# Side-chain swaps in a nanobody against an EthD domain-containing protein

The target is an EthD domain-containing protein from Chloroflexota.

Target sequence: MTVTMMALYKEPADREKFEKHYFETHIPLVKKIPGLQKVEVSRFSGKSAPYYLMATLYFNNKDERKAGLGSPEGQATTDDLPNFADPSSVTIAFAEII

Starting nanobody, numbered sequentially along the chain: EVQLVESGGGLVQPGGSLRLSCAASGFTEDIYVIGWFRQAPGQEREFVAAIMHGVRGTDYSDSAEGRFTISRDNAKNTVYLQMNSLKPEDTGVYFCARYGFFGGNEFADVWGQGTQVTVSS

In silico complex, binder last:
């Protein structure tokens, strides 16, 4: 069963600064995660949206998601979070595709 | 030295509640995970629930979802597992562990000593 991890970001203090680091540095780190099948980045539409941006990381199953996220490459993405976002404004969630 | 100390285990009747505590000390990282795992006699440790420090995020096993709630008190550097509607199947030794991200127990670098939970009539 395909599973995901979602990272949700609230409105950053500076969108240009956030997106520059995010796409030039953070996303390349994410793409190195073992077992990652796909990453999708969505920017929320509408003034009343609860978040600014969401990344969805796809894995083949829960075991591969655990292994990928727990790897040195997964740790590197976690370590990079404070470089572009206030960690307290970040929400991590897990899901199954049904 | 990095340490995790569990407390709050005990004997409770089916349908009862317990709150487990995991007191953390010596951690210098800004972002990490504290997870609860349990082990019944003759079984491997199994994931119960996890909460991140530094960012928002929780994860629950299928058996814990809806009955257990993980939370933290940053001032006390303590993670709690509120266990409601306890069943005999929840019996086991409960361990907390620290790891860098939601990678599960094979990547944990610190384990507590465990606290016994027994659910029995």
């Amino acid at each position: 069963m395909t599973v995901t991890m979602m990272a949700l970001y609230k409105e950053p203090a500076d969108r240009e600064k956030f997106e520059k680091h995010y796409f030039e540095t953070h996303i390349p780190l994410v793409k190195k995660i073992p077992g990652l099948q796909k990453v999708e980045v969505s920017r929320f539409s509408g003034k009343s949206a609860p978040y600014y941006l969401m990344a969805t990381l796809y894995f083949n199953n829960k075991d591969e998601r655990k292994a990928g996220l727990g790897s040195p490459e997964g740790q590197a993405t976690t370590d990079d979070l404070p470089n572009f976002a206030d960690p307290s404004s970040v929400t991590i969630a897990f899901a199954e595709i049904i | 030295e990095v340490q995790l100390v569990e407390s709050g285990g005990g004997l409770v009747q089916p349908g009862g509640s317990l709150r487990l505590s995991c007191a953390a000390s010596g951690f210098t990282e800004d972002i990490y995970v504290i997870g609860w795992f349990r082990q019944a006699p003759g079984q491997e440790r199994e994931f119960v629930a996890a909460i991140m420090h530094g960012v928002r995020g929780t994860d629950y096993s299928d058996s814990a979802e809806g009955r257990f709630t993980i939370s933290r008190d940053n001032a006390k550097n303590t993670v709690y597992l509120q266990m409601n509607s306890l069943k005999p199947e929840d019996t086991g030794v409960y361990f907390c562990a620290r790891y860098g991200f939601f990678g599960g127990n094979e990547f944990a670098d610190v384990w507590g000593q465990g606290t016994q939970v027994t659910v029995s009539s």

All structures and outcomes here are computed predictions; nothing was measured.

## Round 1: Gly54His

Gly54, in the binder's CDR2 loop, only grazes target Pro87 and Ser88. What does Gly54His do to the interaction?

Prediction: It tightens the interaction greatly, and this variant becomes the running best. Histidine grazes the same residues, so the contacts do not explain the gain. Replacing a flexible glycine may steady the loop, provided the new side chain suits the site.

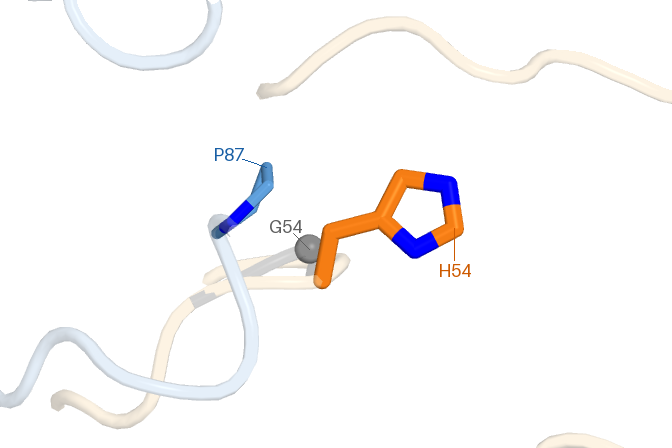
Gly54His near target Pro87, with the old side chain gray, the new one orange and target residues blue. These views use one predicted model apiece and draw its polar contacts as dashes; the text goes by what most predictions agree on, which may be fewer bonds.

## Round 2: Asn105Pro

Asn105, in the binder's CDR3 loop, has no lasting contact with the target. Is Asn105Pro an improvement on the running best?

Prediction: Yes, an improvement, and it is carried forward. Proline also stays off the target, but binder framework residue Phe47 now rests against target Lys66. Proline restricts the backbone, so it may help indirectly by shaping CDR3.

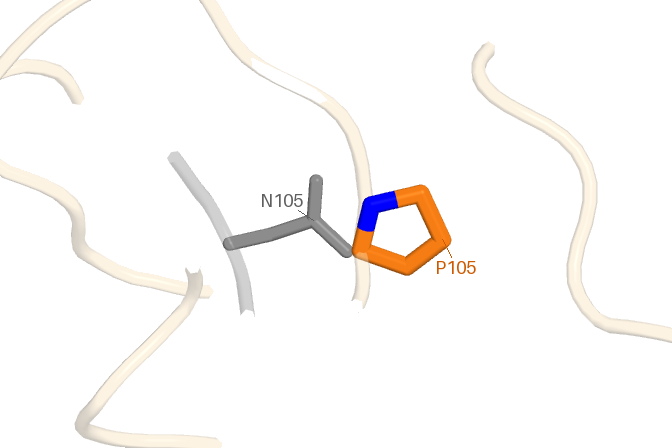
Asn105Pro, with no target residue close enough to be drawn.

## Round 3: Val55Trp

Binder Val55, in CDR2, nestles against target Pro87 and Val90. What is Val55Trp likely to do to binding?

Prediction: Likely diminish it sharply, so valine stays. The variant finds no reliable placement on the target. A site that suits a small branched side chain probably lacks room for tryptophan's double ring.

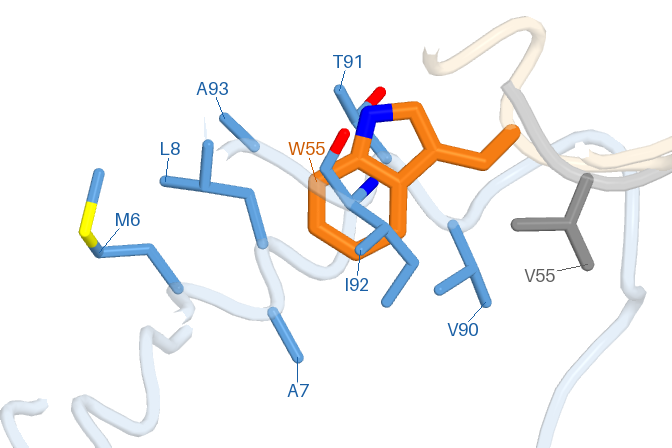
Val55Trp laid onto the earlier design's pose, near target Met6 to Leu8 and Val90 to Ala93.

## Round 4: Phe101Trp

Binder Phe101, in CDR3, lies against target Met5, Leu69, Thr78 and Ile92. Does Phe101Trp show enhanced affinity over the running best?

Prediction: No, greatly diminished, and the swap is dropped. Tryptophan keeps these contacts except Met5, while binder Phe47 and Asp59 both lose their hold on target Lys66. The larger ring may fit this largely nonpolar patch only by shifting the binder.

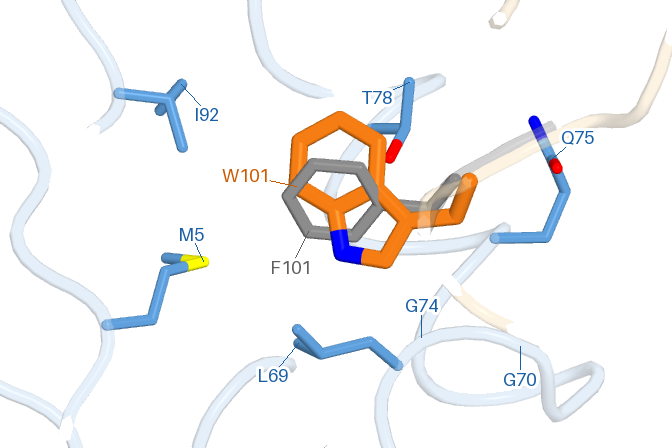
Phe101Trp among target residues including Met5, Leu69, Thr78 and Ile92.

## Round 5: Asp59Gln

Binder Asp59, in CDR2, forms a salt bridge with target Lys66 and touches target Phe94. What consequence does Asp59Gln have for binding?

Prediction: Binding becomes much weaker, and aspartate is retained. No dependable bound arrangement emerges. Glutamine is longer and uncharged, which suggests that a short acidic side chain matters beside the target's lysine.

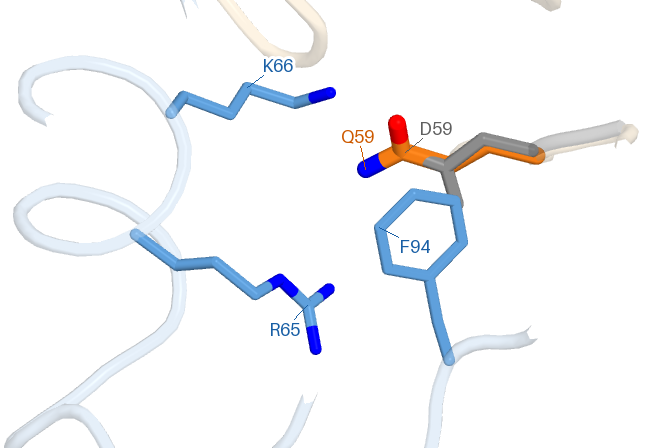
Asp59Gln laid onto the earlier design's pose, beside target Arg65, Lys66 and Phe94.

## Round 6: His54Phe

Binder His54 makes only glancing contact with target Pro87 and Ser88. What does His54Phe do to the interaction?

Prediction: It loosens the interaction severely, so histidine remains. The variant's position on the target is uncertain. Simply having a side chain here is evidently not enough; histidine's smaller, polar ring may be accommodated where a hydrophobic phenyl ring is not.

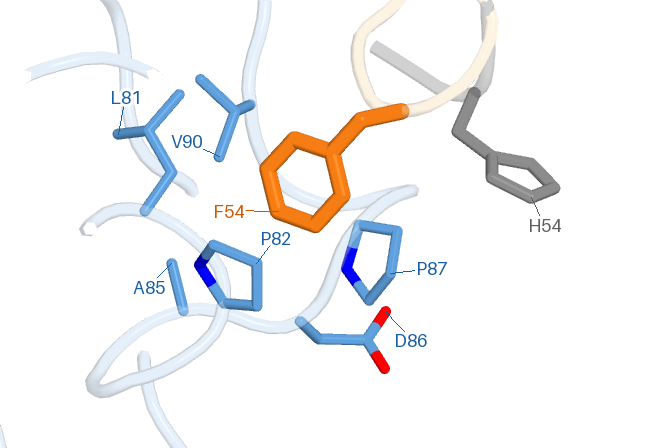
His54Phe with target residues including Leu81, Pro82, Pro87 and Val90.

## Round 7: Arg56Phe

Binder Arg56, in CDR2, pairs its backbone with target strand residues Val90 and Ile92. It also touches the target's Thr91, hydrogen-bonds to its Ser88 backbone and sits near its like-charged Lys10. Does Arg56Phe improve on the running best?

Prediction: No, a step backward, and arginine stays. Phenylalanine preserves the backbone pairing and the Thr91 contact but loses the bond to Ser88. Removing the repulsion with Lys10 brings no net benefit, perhaps because this spot prefers a flexible, polar side chain.

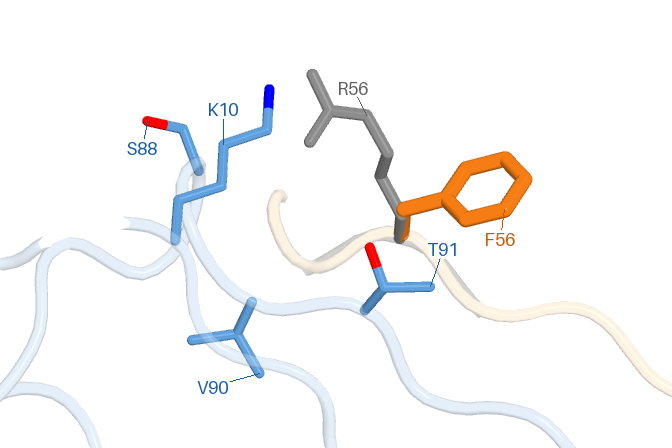
Arg56Phe beside target Lys10, Ser88, Val90 and Thr91.

## Round 8: Phe107Thr

Binder Phe107, in CDR3, covers target Ala67, Gly70 and Ser71, around the end of a helix. What is Phe107Thr likely to do to binding?

Prediction: Likely diminish it greatly, so the swap is discarded. The complex cannot be modelled with confidence. These small target residues offer a shallow surface that a broad ring can cover, and threonine is probably too short to do the same.

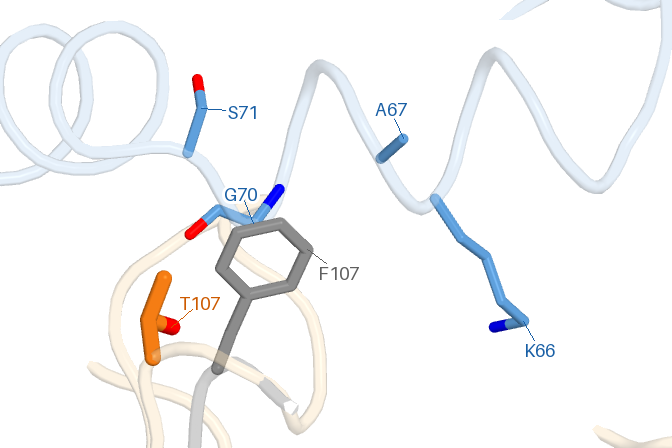
Phe107Thr laid onto the earlier design's pose, near target Lys66, Ala67, Gly70 and Ser71.

## Round 9: Phe101Thr

Binder Phe101 touches target Met5 and Ile92 on the strands, and Leu69 and Thr78 on the helices. Does Phe101Thr show enhanced affinity over the running best?

Prediction: No, comparable, and phenylalanine is kept. Threonine holds on to Leu69 and Thr78 and adds a hydrogen bond to Thr78. It gives up Met5 and Ile92, and binder Gly100 loses a backbone hydrogen bond to target Gln75. The new polar bond may offset the lost packing; the site seems to tolerate a smaller residue better than a larger one.

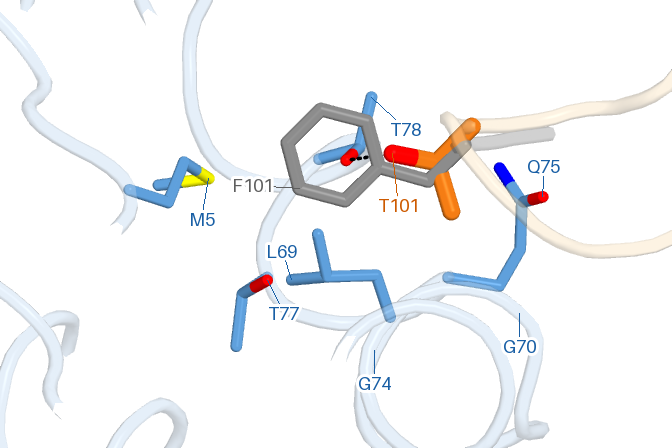
Phe101Thr among target residues including Met5, Leu69, Gln75 and Thr78.

## Round 10: Gly100Arg

Binder Gly100, in CDR3, hydrogen-bonds through its backbone to target Gln75. What consequence does Gly100Arg have for binding?

Prediction: Essentially none, so glycine stays. Arginine leans on Gln75 in place of that hydrogen bond, and binder Phe47 and Asp59 lose their contacts with target Lys66. Since that loss is tolerated here, it is unlikely to explain the Phe101Trp result by itself.

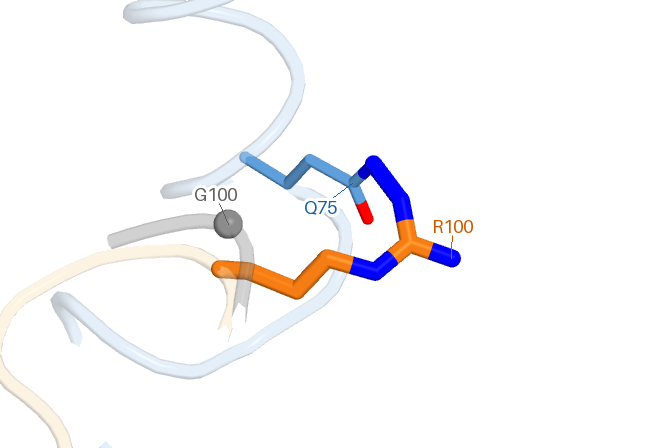
Gly100Arg next to target Gln75.

## Round 11: Tyr99Ile

Binder Tyr99, in CDR3, makes no consistent contact with the target. What does Tyr99Ile do to the interaction?

Prediction: It tightens the interaction, and the swap joins the running best. Isoleucine does not engage the target either, but other contacts rearrange. Binder Phe101 now touches target Gly74 and takes over from Gly100 in making a backbone hydrogen bond to target Gln75, while binder Ile31 parts from target Leu81. The branched side chain may help by reseating CDR3 against the helix.

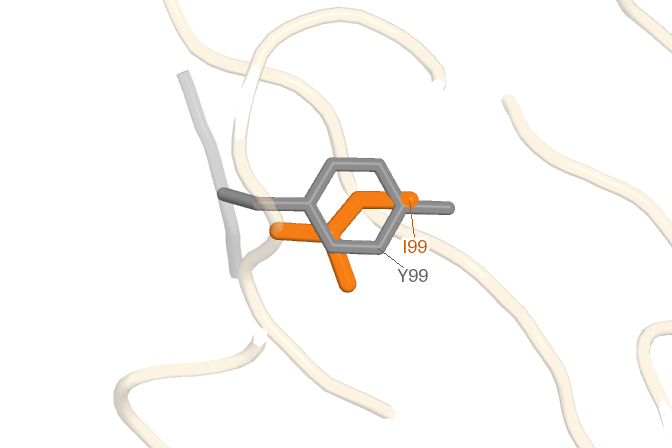
Tyr99Ile, with no target residue near enough to appear.

## Round 12: Arg56Pro

Binder Arg56 still pairs with the backbone of target Val90 and Ile92, touching Thr91 and lying near Lys10. Is Arg56Pro an improvement on the running best?

Prediction: No, a step backward, and it is not carried forward. Proline keeps the Thr91 contact and the bond to Ile92 but loses the bond to Val90. Binder Phe101 also leaves target Gly74, and binder Phe102 leaves target Ile92. Proline has no backbone NH to donate, which probably frays the strand pairing.

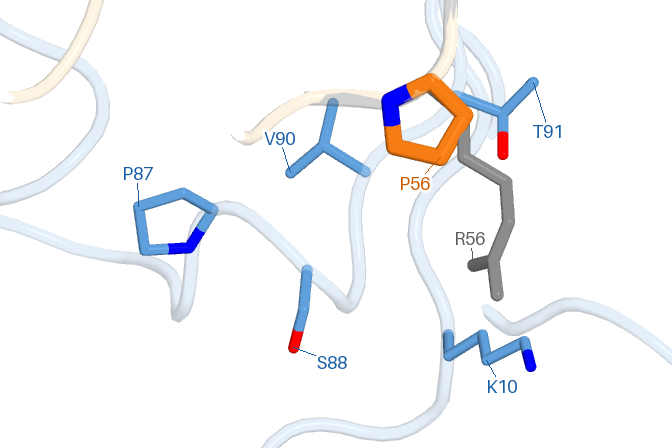
Arg56Pro with target Lys10, Pro87, Ser88, Val90 and Thr91.

## Round 13: Gly100Arg

With Ile99 now beside it, binder Gly100 only brushes target Gly70 and Gln75. What is Gly100Arg likely to do to binding in this setting?

Prediction: Likely nothing, and the running best is unchanged. Arginine lies against both residues and hydrogen-bonds to the Gly70 backbone. The added contacts may only just repay the cost of immobilizing a long, flexible side chain.

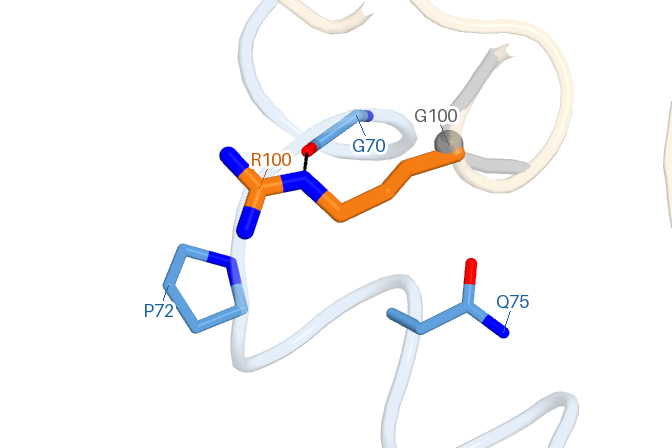
Gly100Arg near target Gly70, Pro72 and Gln75.

## Round 14: Met52Trp

Binder Met52, in CDR2, lightly touches target Thr78, Leu81 and Ile92. Does Met52Trp show enhanced affinity over the running best?

Prediction: No, heavily diminished, so methionine remains. The variant has no convincing bound position. Light contact need not mean spare room: methionine can bend into a narrow gap that a rigid tryptophan ring probably overfills.

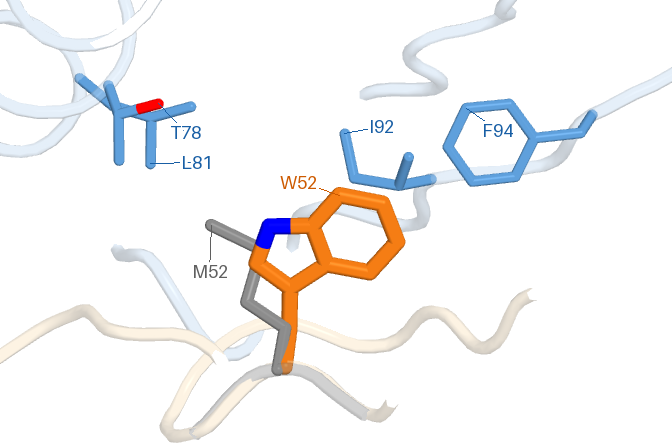
Met52Trp among target Thr78, Leu81, Ile92 and Phe94.

## Round 15: Phe102Tyr

Binder Phe102, in CDR3, sits on target strand residues Ile92 and Phe94. What consequence does Phe102Tyr have for binding?

Prediction: Binding becomes far weaker, and the swap is set aside. Tyrosine keeps Phe94 but loses Ile92. Binder Phe47 and Asp59 release target Lys66, and binder Phe101 loses its bond to target Gln75. New contacts from binder Ile31 to target Leu81, and from binder Met52 to target Ile92 and Phe94, do not compensate. The added hydroxyl is probably hard to bury against this nonpolar surface.

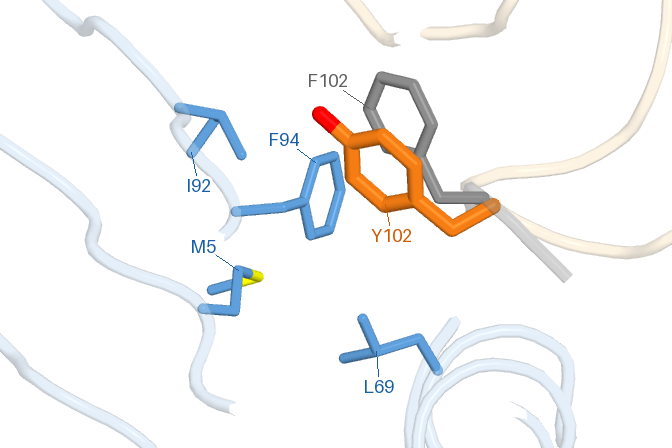
Phe102Tyr with target Met5, Leu69, Ile92 and Phe94.

## Round 16: Phe102Glu

The ring of binder Phe102 meets target Ile92 and Phe94. What does Phe102Glu do to the interaction?

Prediction: It loosens the interaction greatly, so phenylalanine stays. No trustworthy complex results. Glutamate removes the ring and brings a charge to a hydrophobic patch. Together with the tyrosine result, this suggests that polar groups are poorly tolerated here.

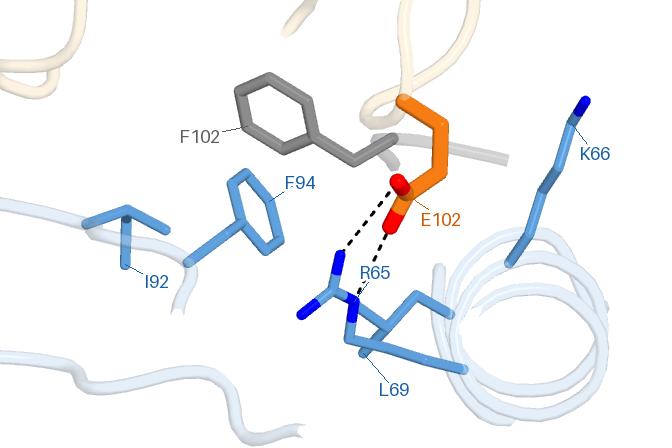
Phe102Glu with target Arg65, Lys66, Leu69, Ile92 and Phe94.

## Round 17: Gly100Lys

Binder Gly100 sits just within reach of target Gly70 and Gln75. Does Gly100Lys improve on the running best?

Prediction: No, roughly equal, and glycine is retained. Lysine settles against both residues, while binder Phe101 loses touch with target Gly74 and Ile92. As with arginine, there seems to be room for a long, positive side chain but no net reward for it.

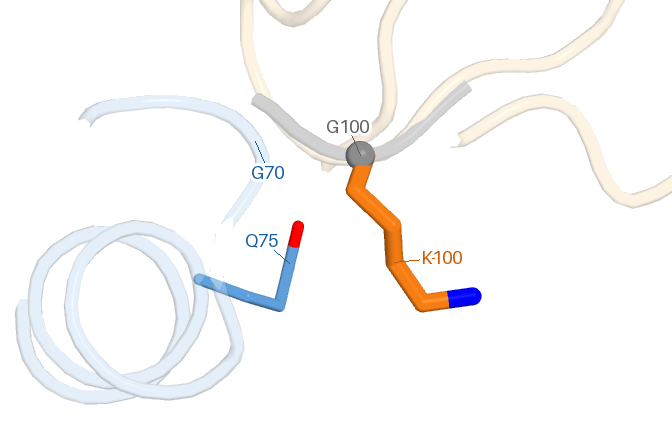
Gly100Lys beside target Gly70 and Gln75.

## Round 18: Gly57Asn

Binder Gly57, in CDR2, skims target Ile92. Does Gly57Asn show enhanced affinity over the running best?

Prediction: No, sharply diminished, and the swap is dropped. The variant cannot be placed reliably, so its contacts are unknown. Glycine may supply the close approach or backbone shape that lets neighboring Arg56 pair with the target's strand.

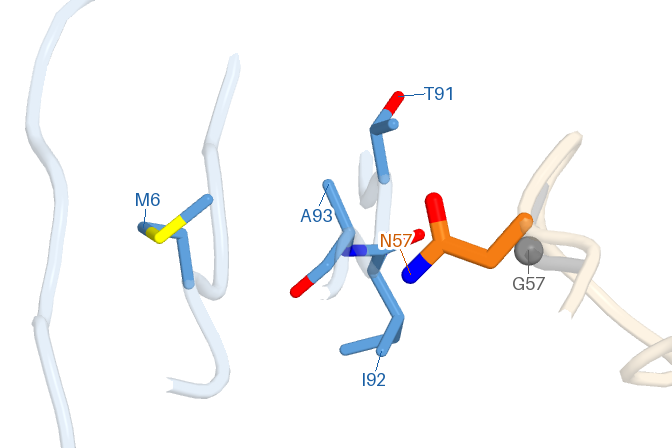
Gly57Asn laid onto the earlier design's pose, near target Met6, Thr91, Ile92 and Ala93.

## The overall best design

The best design carries Gly54His, Tyr99Ile and Asn105Pro. It is predicted to bind far better than the starting nanobody, and its interface is modelled with confidence.

Final sequence: EVQLVESGGGLVQPGGSLRLSCAASGFTEDIYVIGWFRQAPGQEREFVAAIMHHVRGTDYSDSAEGRFTISRDNAKNTVYLQMNSLKPEDTGVYFCARIGFFGGPEFADVWGQGTQVTVSS

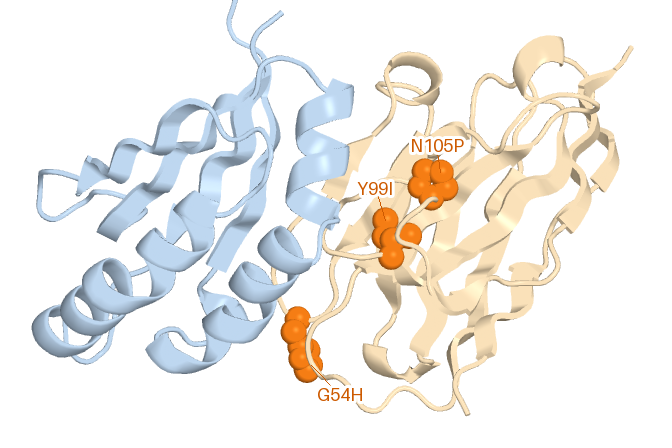
The final complex, with the target pale blue, the binder pale orange and the side chains that differ from the start as orange spheres.

## What this target wants from a binder

The predictions favor a CDR2 that fits closely along target Val90 to Ile92. That means a compact valine at binder position 55, glycine at 57, and a residue at 56 that preserves the backbone pairing, with arginine preferred to phenylalanine or proline. In the modelled interface, binder Asp59 and Asp62 form salt bridges with target Lys66 and Lys62 respectively, and binder Ile31 meets target Pro82 and Pro87. Of these three, only position 59 is tested, and it favors the acid over glutamine.

In CDR3, they favor a nonpolar ring at 102, against target Ile92 and Phe94, and a broad ring at 107, over target Ala67, Gly70 and Ser71. Binder position 101 accepts phenylalanine or threonine, and 100 accepts glycine, arginine or lysine. Binder His54, Ile99 and Pro105 are favored despite little or no target contact, possibly because they shape the loops.

The predictions argue against tryptophan at binder positions 52, 55 and 101, phenylalanine at 54, asparagine at 57, polar groups at 102, and shrinking 107 to threonine.